# A minibinder for a mycobacterial Aha1-like protein

## The starting design

The starting design was a 66-residue minibinder that laid a long helix across its target, the Activator of Hsp90 ATPase homologue 1/2-like C-terminal domain-containing protein from Mycobacteriaceae. All structures and binding changes described here were computed, not observed experimentally.

Target sequence: MMFRRASNRTLSKSIRLAAPPARVWELITTVASITEWYDAWDAVESAGDEERLQVGTSFRLIRHRVGHDDIALCRVISVEAPRRLCWLQYAENLPTMSVEFDLVHLTEETTLLNHTRTWVEPQPLS

Starting binder sequence: QKFIDADPEELLEGEEFTLEIIIYKLINFDYAFIAFQVLKSEGVEGYEEEQKAFKEAYRRFLERIQ

Co-folded model of the target and the binder:
């Protein structure tokens, strides 16, 4: 057995959604709608005025707390409409992650959503 | 009636969360909330009690991983 070097870790889950891929795609790629489904966050701020996420879109996710805000910084790195969306996400208490959504057409009325997060496993120093 | 195949109470279980466990639970919460918005957009009724339970579980989960 070979020792692995420090590398990316990945976790995925697939879920079935009772909607066509185009409907799901519009939900997850509409900037103004991100906080409707991404419930950790109270607000979204985009650097540009894009209505839809595109490669290179930068946006901030904001959760309001008593005395301070939690901030995640996000940058879209891949868009293959209506199938694949991926962004990098940095938040203070977690490693930088890629956040990925991949939509598979199952029927006219159902979509398989593959949701994947990838991060670098931190190595203990002591 | 249950709309989401995950259990919000199970997502809160455990005394200490490793990074891998945290990310697994984040994925499950993401999936649940996307599913609720799909149900809303399709005009399905009756999910709101379960959605509320997931929102409360998520709030508590986020507090624990600070």
């Amino acid at each position: 057995m070979m020792f692995r070097r420090a590398s990316n870790r990945t976790l995925s889950k697939s879920i079935r959604l009772a909607a066509p891929p185009a409907r799901v795609w519009e939900l997850i790629t509409t900037v103004a709608s991100i906080t409707e489904w991404y419930d950790a966050w109270d607000a979204v701020e985009s650097a540009g005025d894009e209505e839809r996420l595109q490669v290179g879109t930068s946006f901030r996710l904001i959760r309001h707390r008593v005395g301070h805000d939690d901030i995640a910084l996000c940058r879209v790195i891949s868009v293959e409409a209506p199938r694949r969306l991926c962004w990098l996400q940095y938040a203070e208490n977690l490693p930088t992650m890629s956040v990925e959504f991949d939509l598979v057409h199952l029927t006219e009325e159902t979509t398989l959503l593959n949701h994947t997060r990838t991060w670098v496993e931190p190595q203990p120093l002591s | 009636q249950k709309f989401i195949d995950a259990d919000p109470e199970e997502l809160l279980e455990g005394e200490e969360f490793t990074l891998e466990i945290i990310i697994y639970k984040l994925i499950n919460f993401d999936y649940a909330f996307i599913a609720f918005q799909v149900l809303k957009s399709e005009g399905v009724e009756g999910y709101e009690e379960e959605q509320k339970a997931f929102k409360e579980a998520y709030r508590r989960f986020l507090e624990r991983i600070q």

Binder helix 2 supplied most of the interface. Its Leu19, Ile23, Ile27 and Tyr31 lay along the target's strands, while its Phe33, Ile34 and Gln37 gathered around target Trp37. From helix 3, binder Lys55, Tyr58 and Leu62 met the target loop containing Asp39 and Ala40. Each variant was made from, and compared with, the current lead, initially this design.

## Helix 2 and the flanking salt bridges

The I27Y variant was predicted to be a far worse binder. Binder Ile27 had nestled among target Leu11, Lys13, His115 and Arg117. No reliable pose emerged with tyrosine, so crowding by its larger ring was only a plausible explanation.

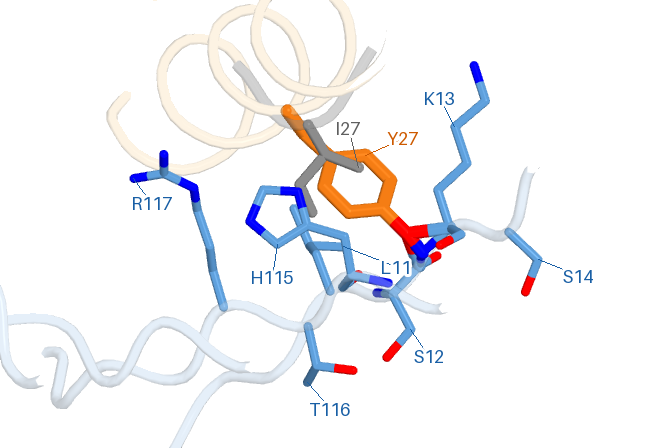
I27Y is shown near target Leu11, Lys13, His115 and Arg117, with the old side chain gray, the new one orange and target residues blue. These views use one predicted model apiece and draw its polar contacts as dashes; a bond that most other predictions lack is treated as absent in the text.

For predicted binding, E20W was highly detrimental. Binder Glu20 had formed a salt bridge with target Arg9 and touched target Leu11. The variant could not be placed with confidence, but a bulky, neutral indole would be unable to preserve that charge pair.

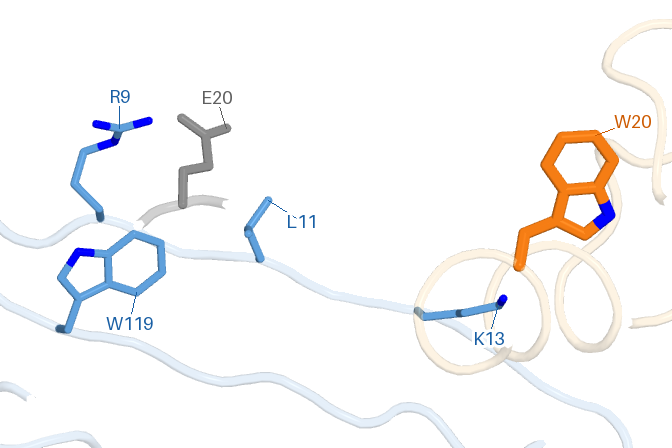
E20W is overlaid on the earlier design's pose, beside target Arg9, Leu11, Lys13 and Trp119.

With L19F and I34V together, the modelled interaction was severely undermined. Binder Leu19 had rested against target Pro95, Trp119 and Pro122, and binder Ile34 against target Trp37, Phe101 and Leu113. Added bulk at the first site or a lost methyl group at the second could have spoiled the fit, but the pose was uncertain and the effects were not separable.

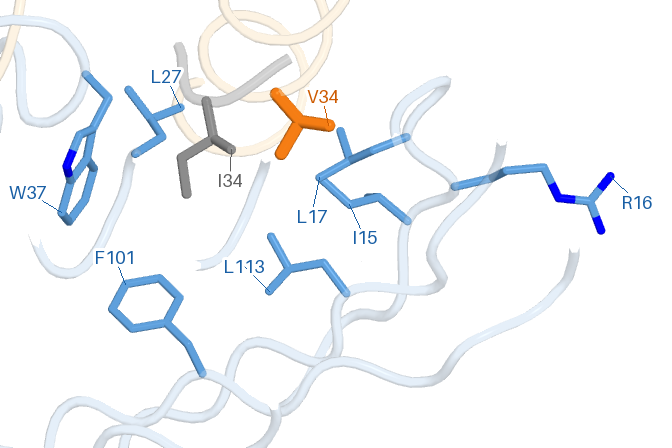
I34V is overlaid on the earlier design's pose, near target Trp37, Phe101 and Leu113.

Predicted engagement of the target by the K55S variant waned. On helix 3, binder Lys55 had formed a salt bridge with target Asp39. Serine, short and uncharged, probably gave up that attraction, although there was no dependable structure to confirm it.

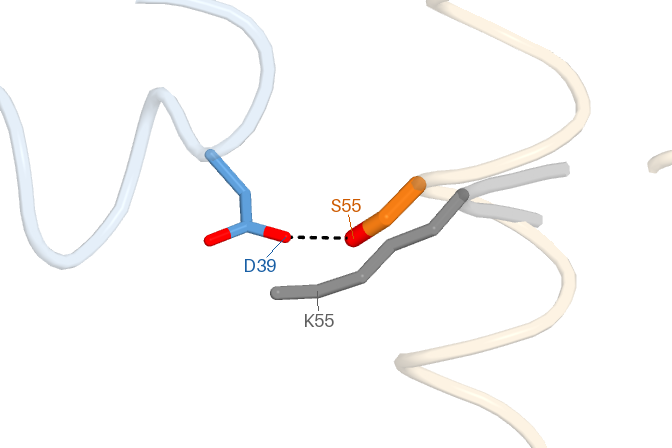
K55S is shown with target Asp39.

The computed effect of I23V with Q37L, judged against the current lead, was a large reduction in binding. Binder Ile23 had contacted target Leu11, Met97, Arg117 and Trp119. Binder Gln37 had lain against target Leu27 and Trp37 and hydrogen-bonded to the backbone of target Glu36. The new arrangement was unresolved, and either valine's smaller surface or leucine's lack of a polar group may have mattered.

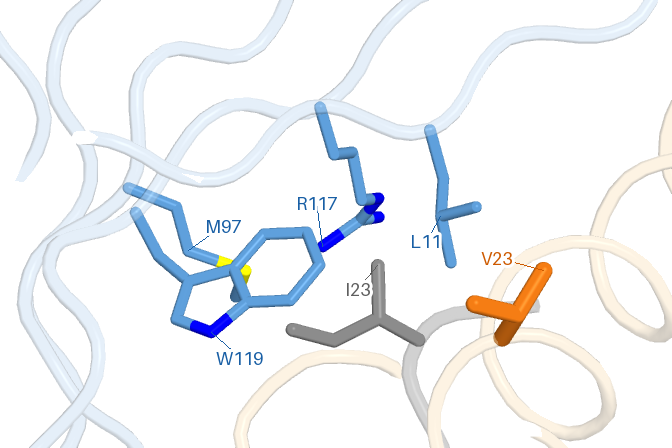
I23V is overlaid on the earlier design's pose, among target Leu11, Met97, Arg117 and Trp119.

I27D gave what was expected to be a much poorer binder, with no trustworthy pose. Nearby target Lys13 and Arg117 might seem to invite an acid, but isoleucine had made nonpolar contact with them and with target Leu11. Burying a carboxylate there probably cost more than charge pairing could return.

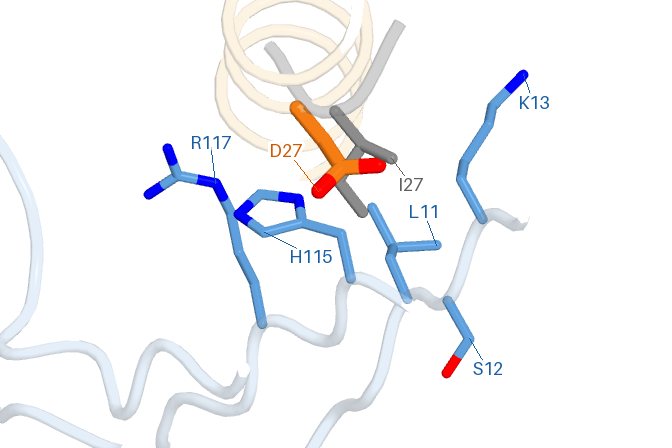
I27D is shown among target Leu11, Lys13, His115 and Arg117.

For modelled binding, A35W was strongly unfavorable. Binder Ala35 had only grazed target Leu17. The variant's placement was uncertain, but that light contact may have left too little room for an indole. The starting design remained the current lead.

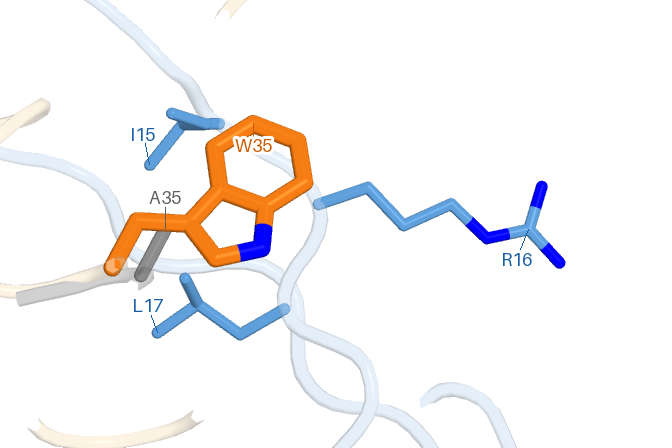
A35W is shown beside target Ile15, Arg16 and Leu17.

## The Asp39 loop and the neighboring strands

Due to Y58F, the predicted interaction was reinforced, and this variant became the current lead. Binder Phe58 lay against target Asp39 and Ala40 as tyrosine had, suggesting that the hydroxyl was dispensable. Elsewhere, binder Glu20 reached target Trp119, and binder Asp30 hydrogen-bonded to the backbone of target Asp39, bringing the two acids close. Binder Phe33, Ile34 and Gln37 lost some packing. These mixed shifts did not clearly explain the gain.

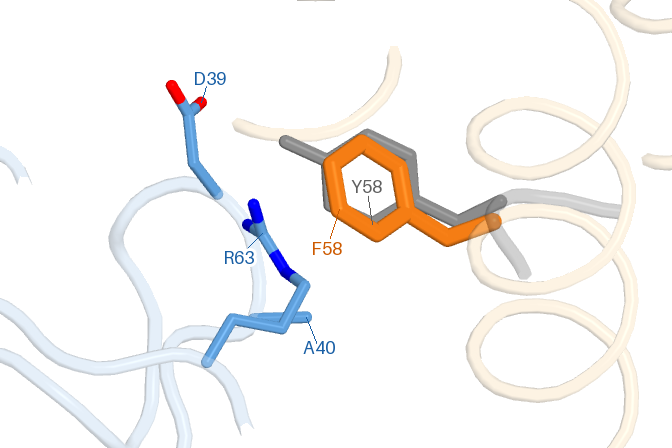
Y58F is shown with target Asp39, Ala40 and Arg63.

Modelled engagement by the I27W variant fell sharply. Binder Trp27 touched target Ser12, Lys13 and His115 and hydrogen-bonded to the backbone of the last, but abandoned isoleucine's contacts with target Leu11 and Arg117. Together with the tyrosine and aspartate results, this suggested a site suited to a compact aliphatic side chain.

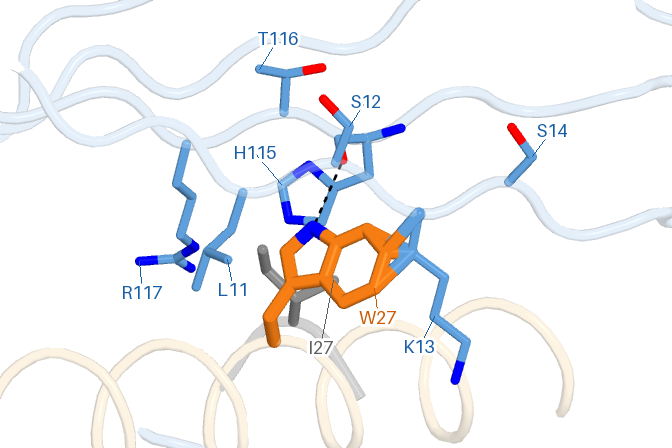
I27W is shown among target Leu11, Ser12, Lys13, His115 and Arg117.

The effect of D30N on predicted binding was about neutral, and it was not retained. Binder Asp30 had formed a salt bridge with target Arg117 and a hydrogen bond to target His115, while sitting near the like charge of target Asp39. Asparagine lost those bonds but replaced the repulsion with a hydrogen bond, so the changes may have cancelled.

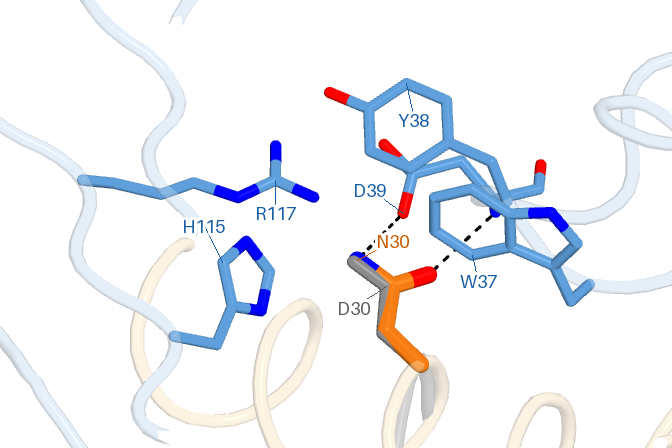
D30N is shown with target Tyr38, Asp39, His115 and Arg117.

## Along the target's helices

The variant combining I34V and E42P was predicted to bind far less well. In the current lead, binder Ile34 contacted target Leu17, Trp37 and Leu113, and binder Glu42 paired with target Arg23. Proline would remove that salt bridge and could distort the helix, though no convincing pose was obtained. Both variants containing I34V had fared badly, but neither isolated it.

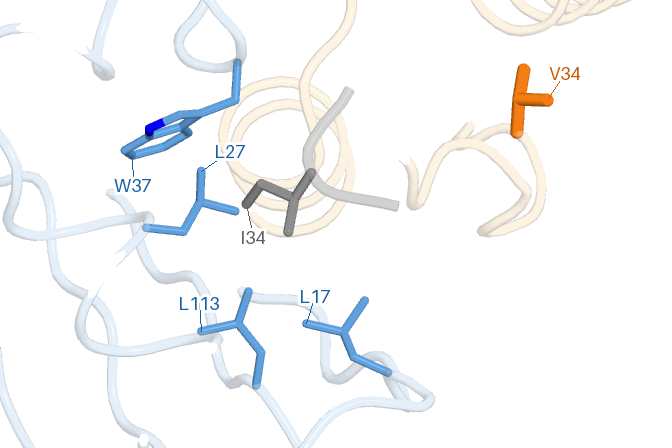
I34V is overlaid on the earlier design's pose, near target Leu17, Leu27, Trp37 and Leu113.

For computed binding, S41R was beneficial, and it joined Y58F in the current lead. Binder Ser41 had made only a backbone hydrogen bond with target Arg23. Arginine extended across target Leu27, hydrogen-bonded to target Ser33 and formed a salt bridge with target Glu36. Its long aliphatic stem and charged tip appeared to suit this partly nonpolar, partly acidic surface.

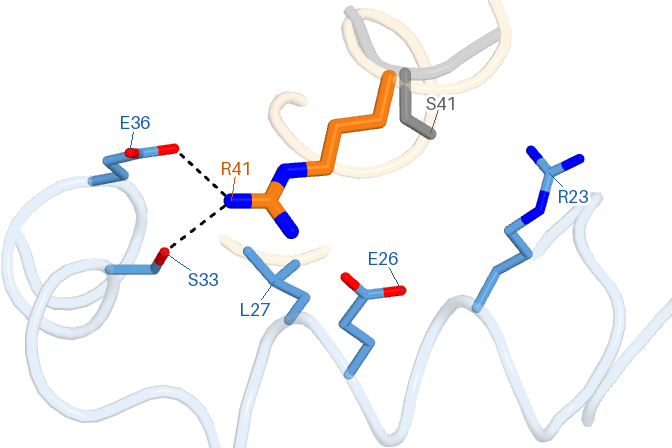
S41R is shown with target Arg23, Leu27, Ser33 and Glu36.

## The Lys13 strand and the helix 3 contact

With N28M and Y31L, the modelled interaction was strengthened, and both replacements were carried forward. Binder Met28 kept contact with target Lys13 but lost asparagine's hydrogen bond to it. Binder Leu31 retained tyrosine's contacts with target Lys13 and Ile15 and added target Ser14, Leu113 and His115. Binder Tyr24 and Ile27 also came against target Lys13. Broader packing on the strands was a likely reason, though neither replacement could be credited alone.

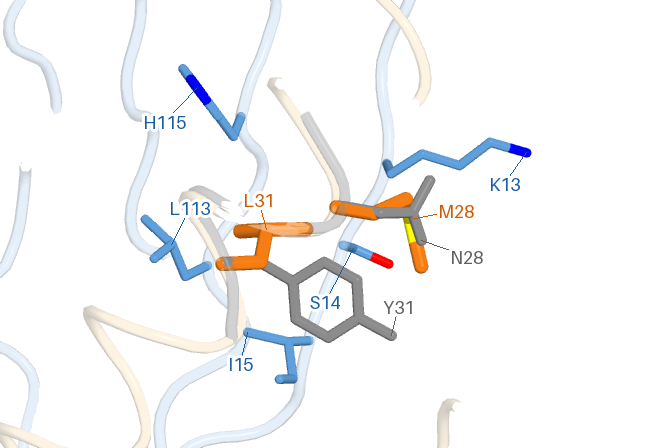
Y31L and N28M are shown with target Lys13, Ser14, Ile15, Leu113 and His115.

Predicted engagement by the variant carrying L31H and F58K weakened, and the pair was dropped. Binder His31 gained a hydrogen bond to target His115 but lost touch with target Leu113, while binder Asp30 lost its own bond to that histidine. Binder Lys58 still lay against target Asp39 and Ala40 without forming a salt bridge. Greater polarity at either position may have been costly.

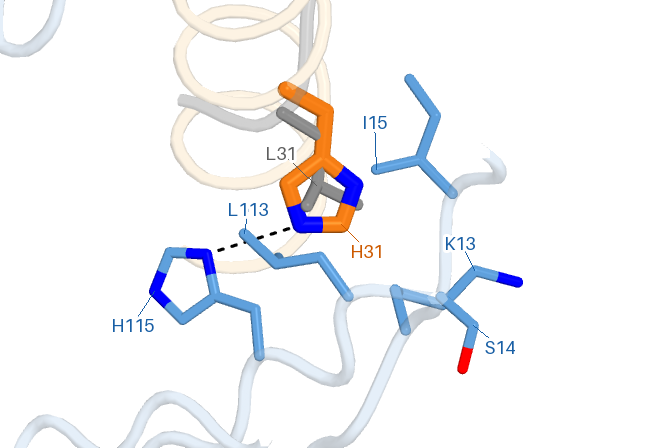
L31H is shown among target Lys13, Ile15, Leu113 and His115.

Judged against the current lead, F58M had an essentially neutral effect on computed binding and was not adopted. Methionine kept the contact with target Ala40 while losing that with target Asp39. A nonpolar side chain thus seemed sufficient at binder position 58, with or without a ring.

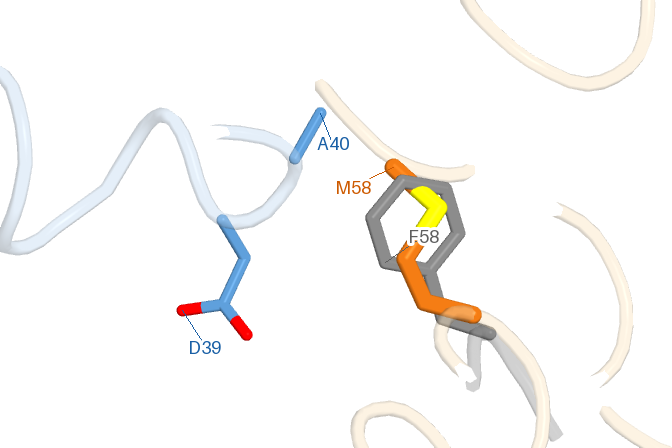
F58M is shown beside target Asp39 and Ala40.

Combining E20D with Y24F was predicted to be a roughly neutral change, leaving the current lead in place. Binder Asp20 preserved the salt bridge with target Arg9, although it lost contact with target Trp119 and approached the like charge of target Glu121. Binder Phe24 touched target Lys13 as tyrosine had. Conserving the acid and the ring probably accounted for the tolerance.

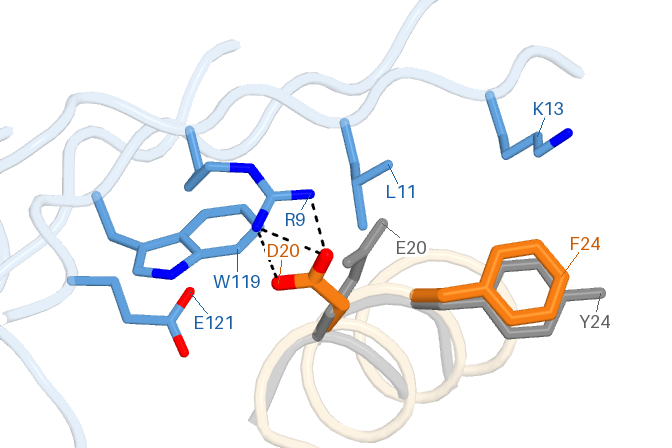
E20D and Y24F are shown with target Arg9, Lys13, Trp119 and Glu121.

## The interface as a whole

The best design carried N28M, Y31L, S41R and Y58F. It ranked far above the start in predicted binding, and its interface was modelled with confidence.

Final binder sequence: QKFIDADPEELLEGEEFTLEIIIYKLIMFDLAFIAFQVLKREGVEGYEEEQKAFKEAFRRFLERIQ

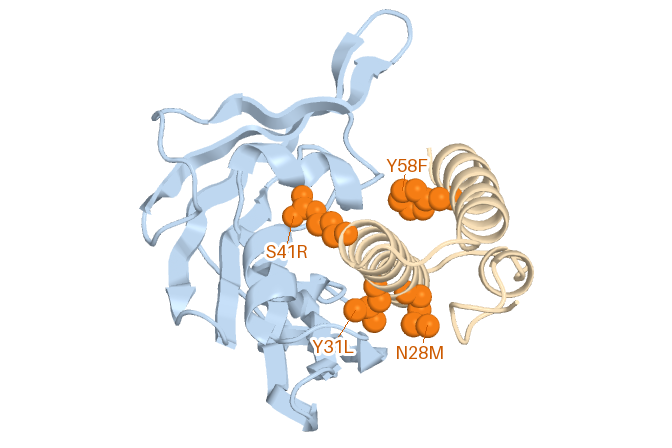
The final complex is shown with the target pale blue, the binder pale orange and the side chains of N28M, Y31L, S41R and Y58F as orange spheres.

The predictions favored a binder helix presenting aliphatic side chains to the target's strands and Trp37. The evidence was most direct for binder Ile27, whereas Leu19, Ile23, Met28, Leu31 and Ile34, like the polar Gln37, were supported only by paired replacements. Around this core, they favored complementary charges: an acid at binder position 20 for target Arg9, arginine at 41 for target Glu36, and lysine at 55 for target Asp39. Binder position 58 did best with phenylalanine or methionine, and position 30 accepted aspartate or asparagine.

On the binder, the predictions argued against aromatic or acidic residues at 27, tryptophan at 20 or 35, and serine at 55. Less certainly, they discouraged shortening the core isoleucines, placing proline at 42, and making positions 31 and 58 polar.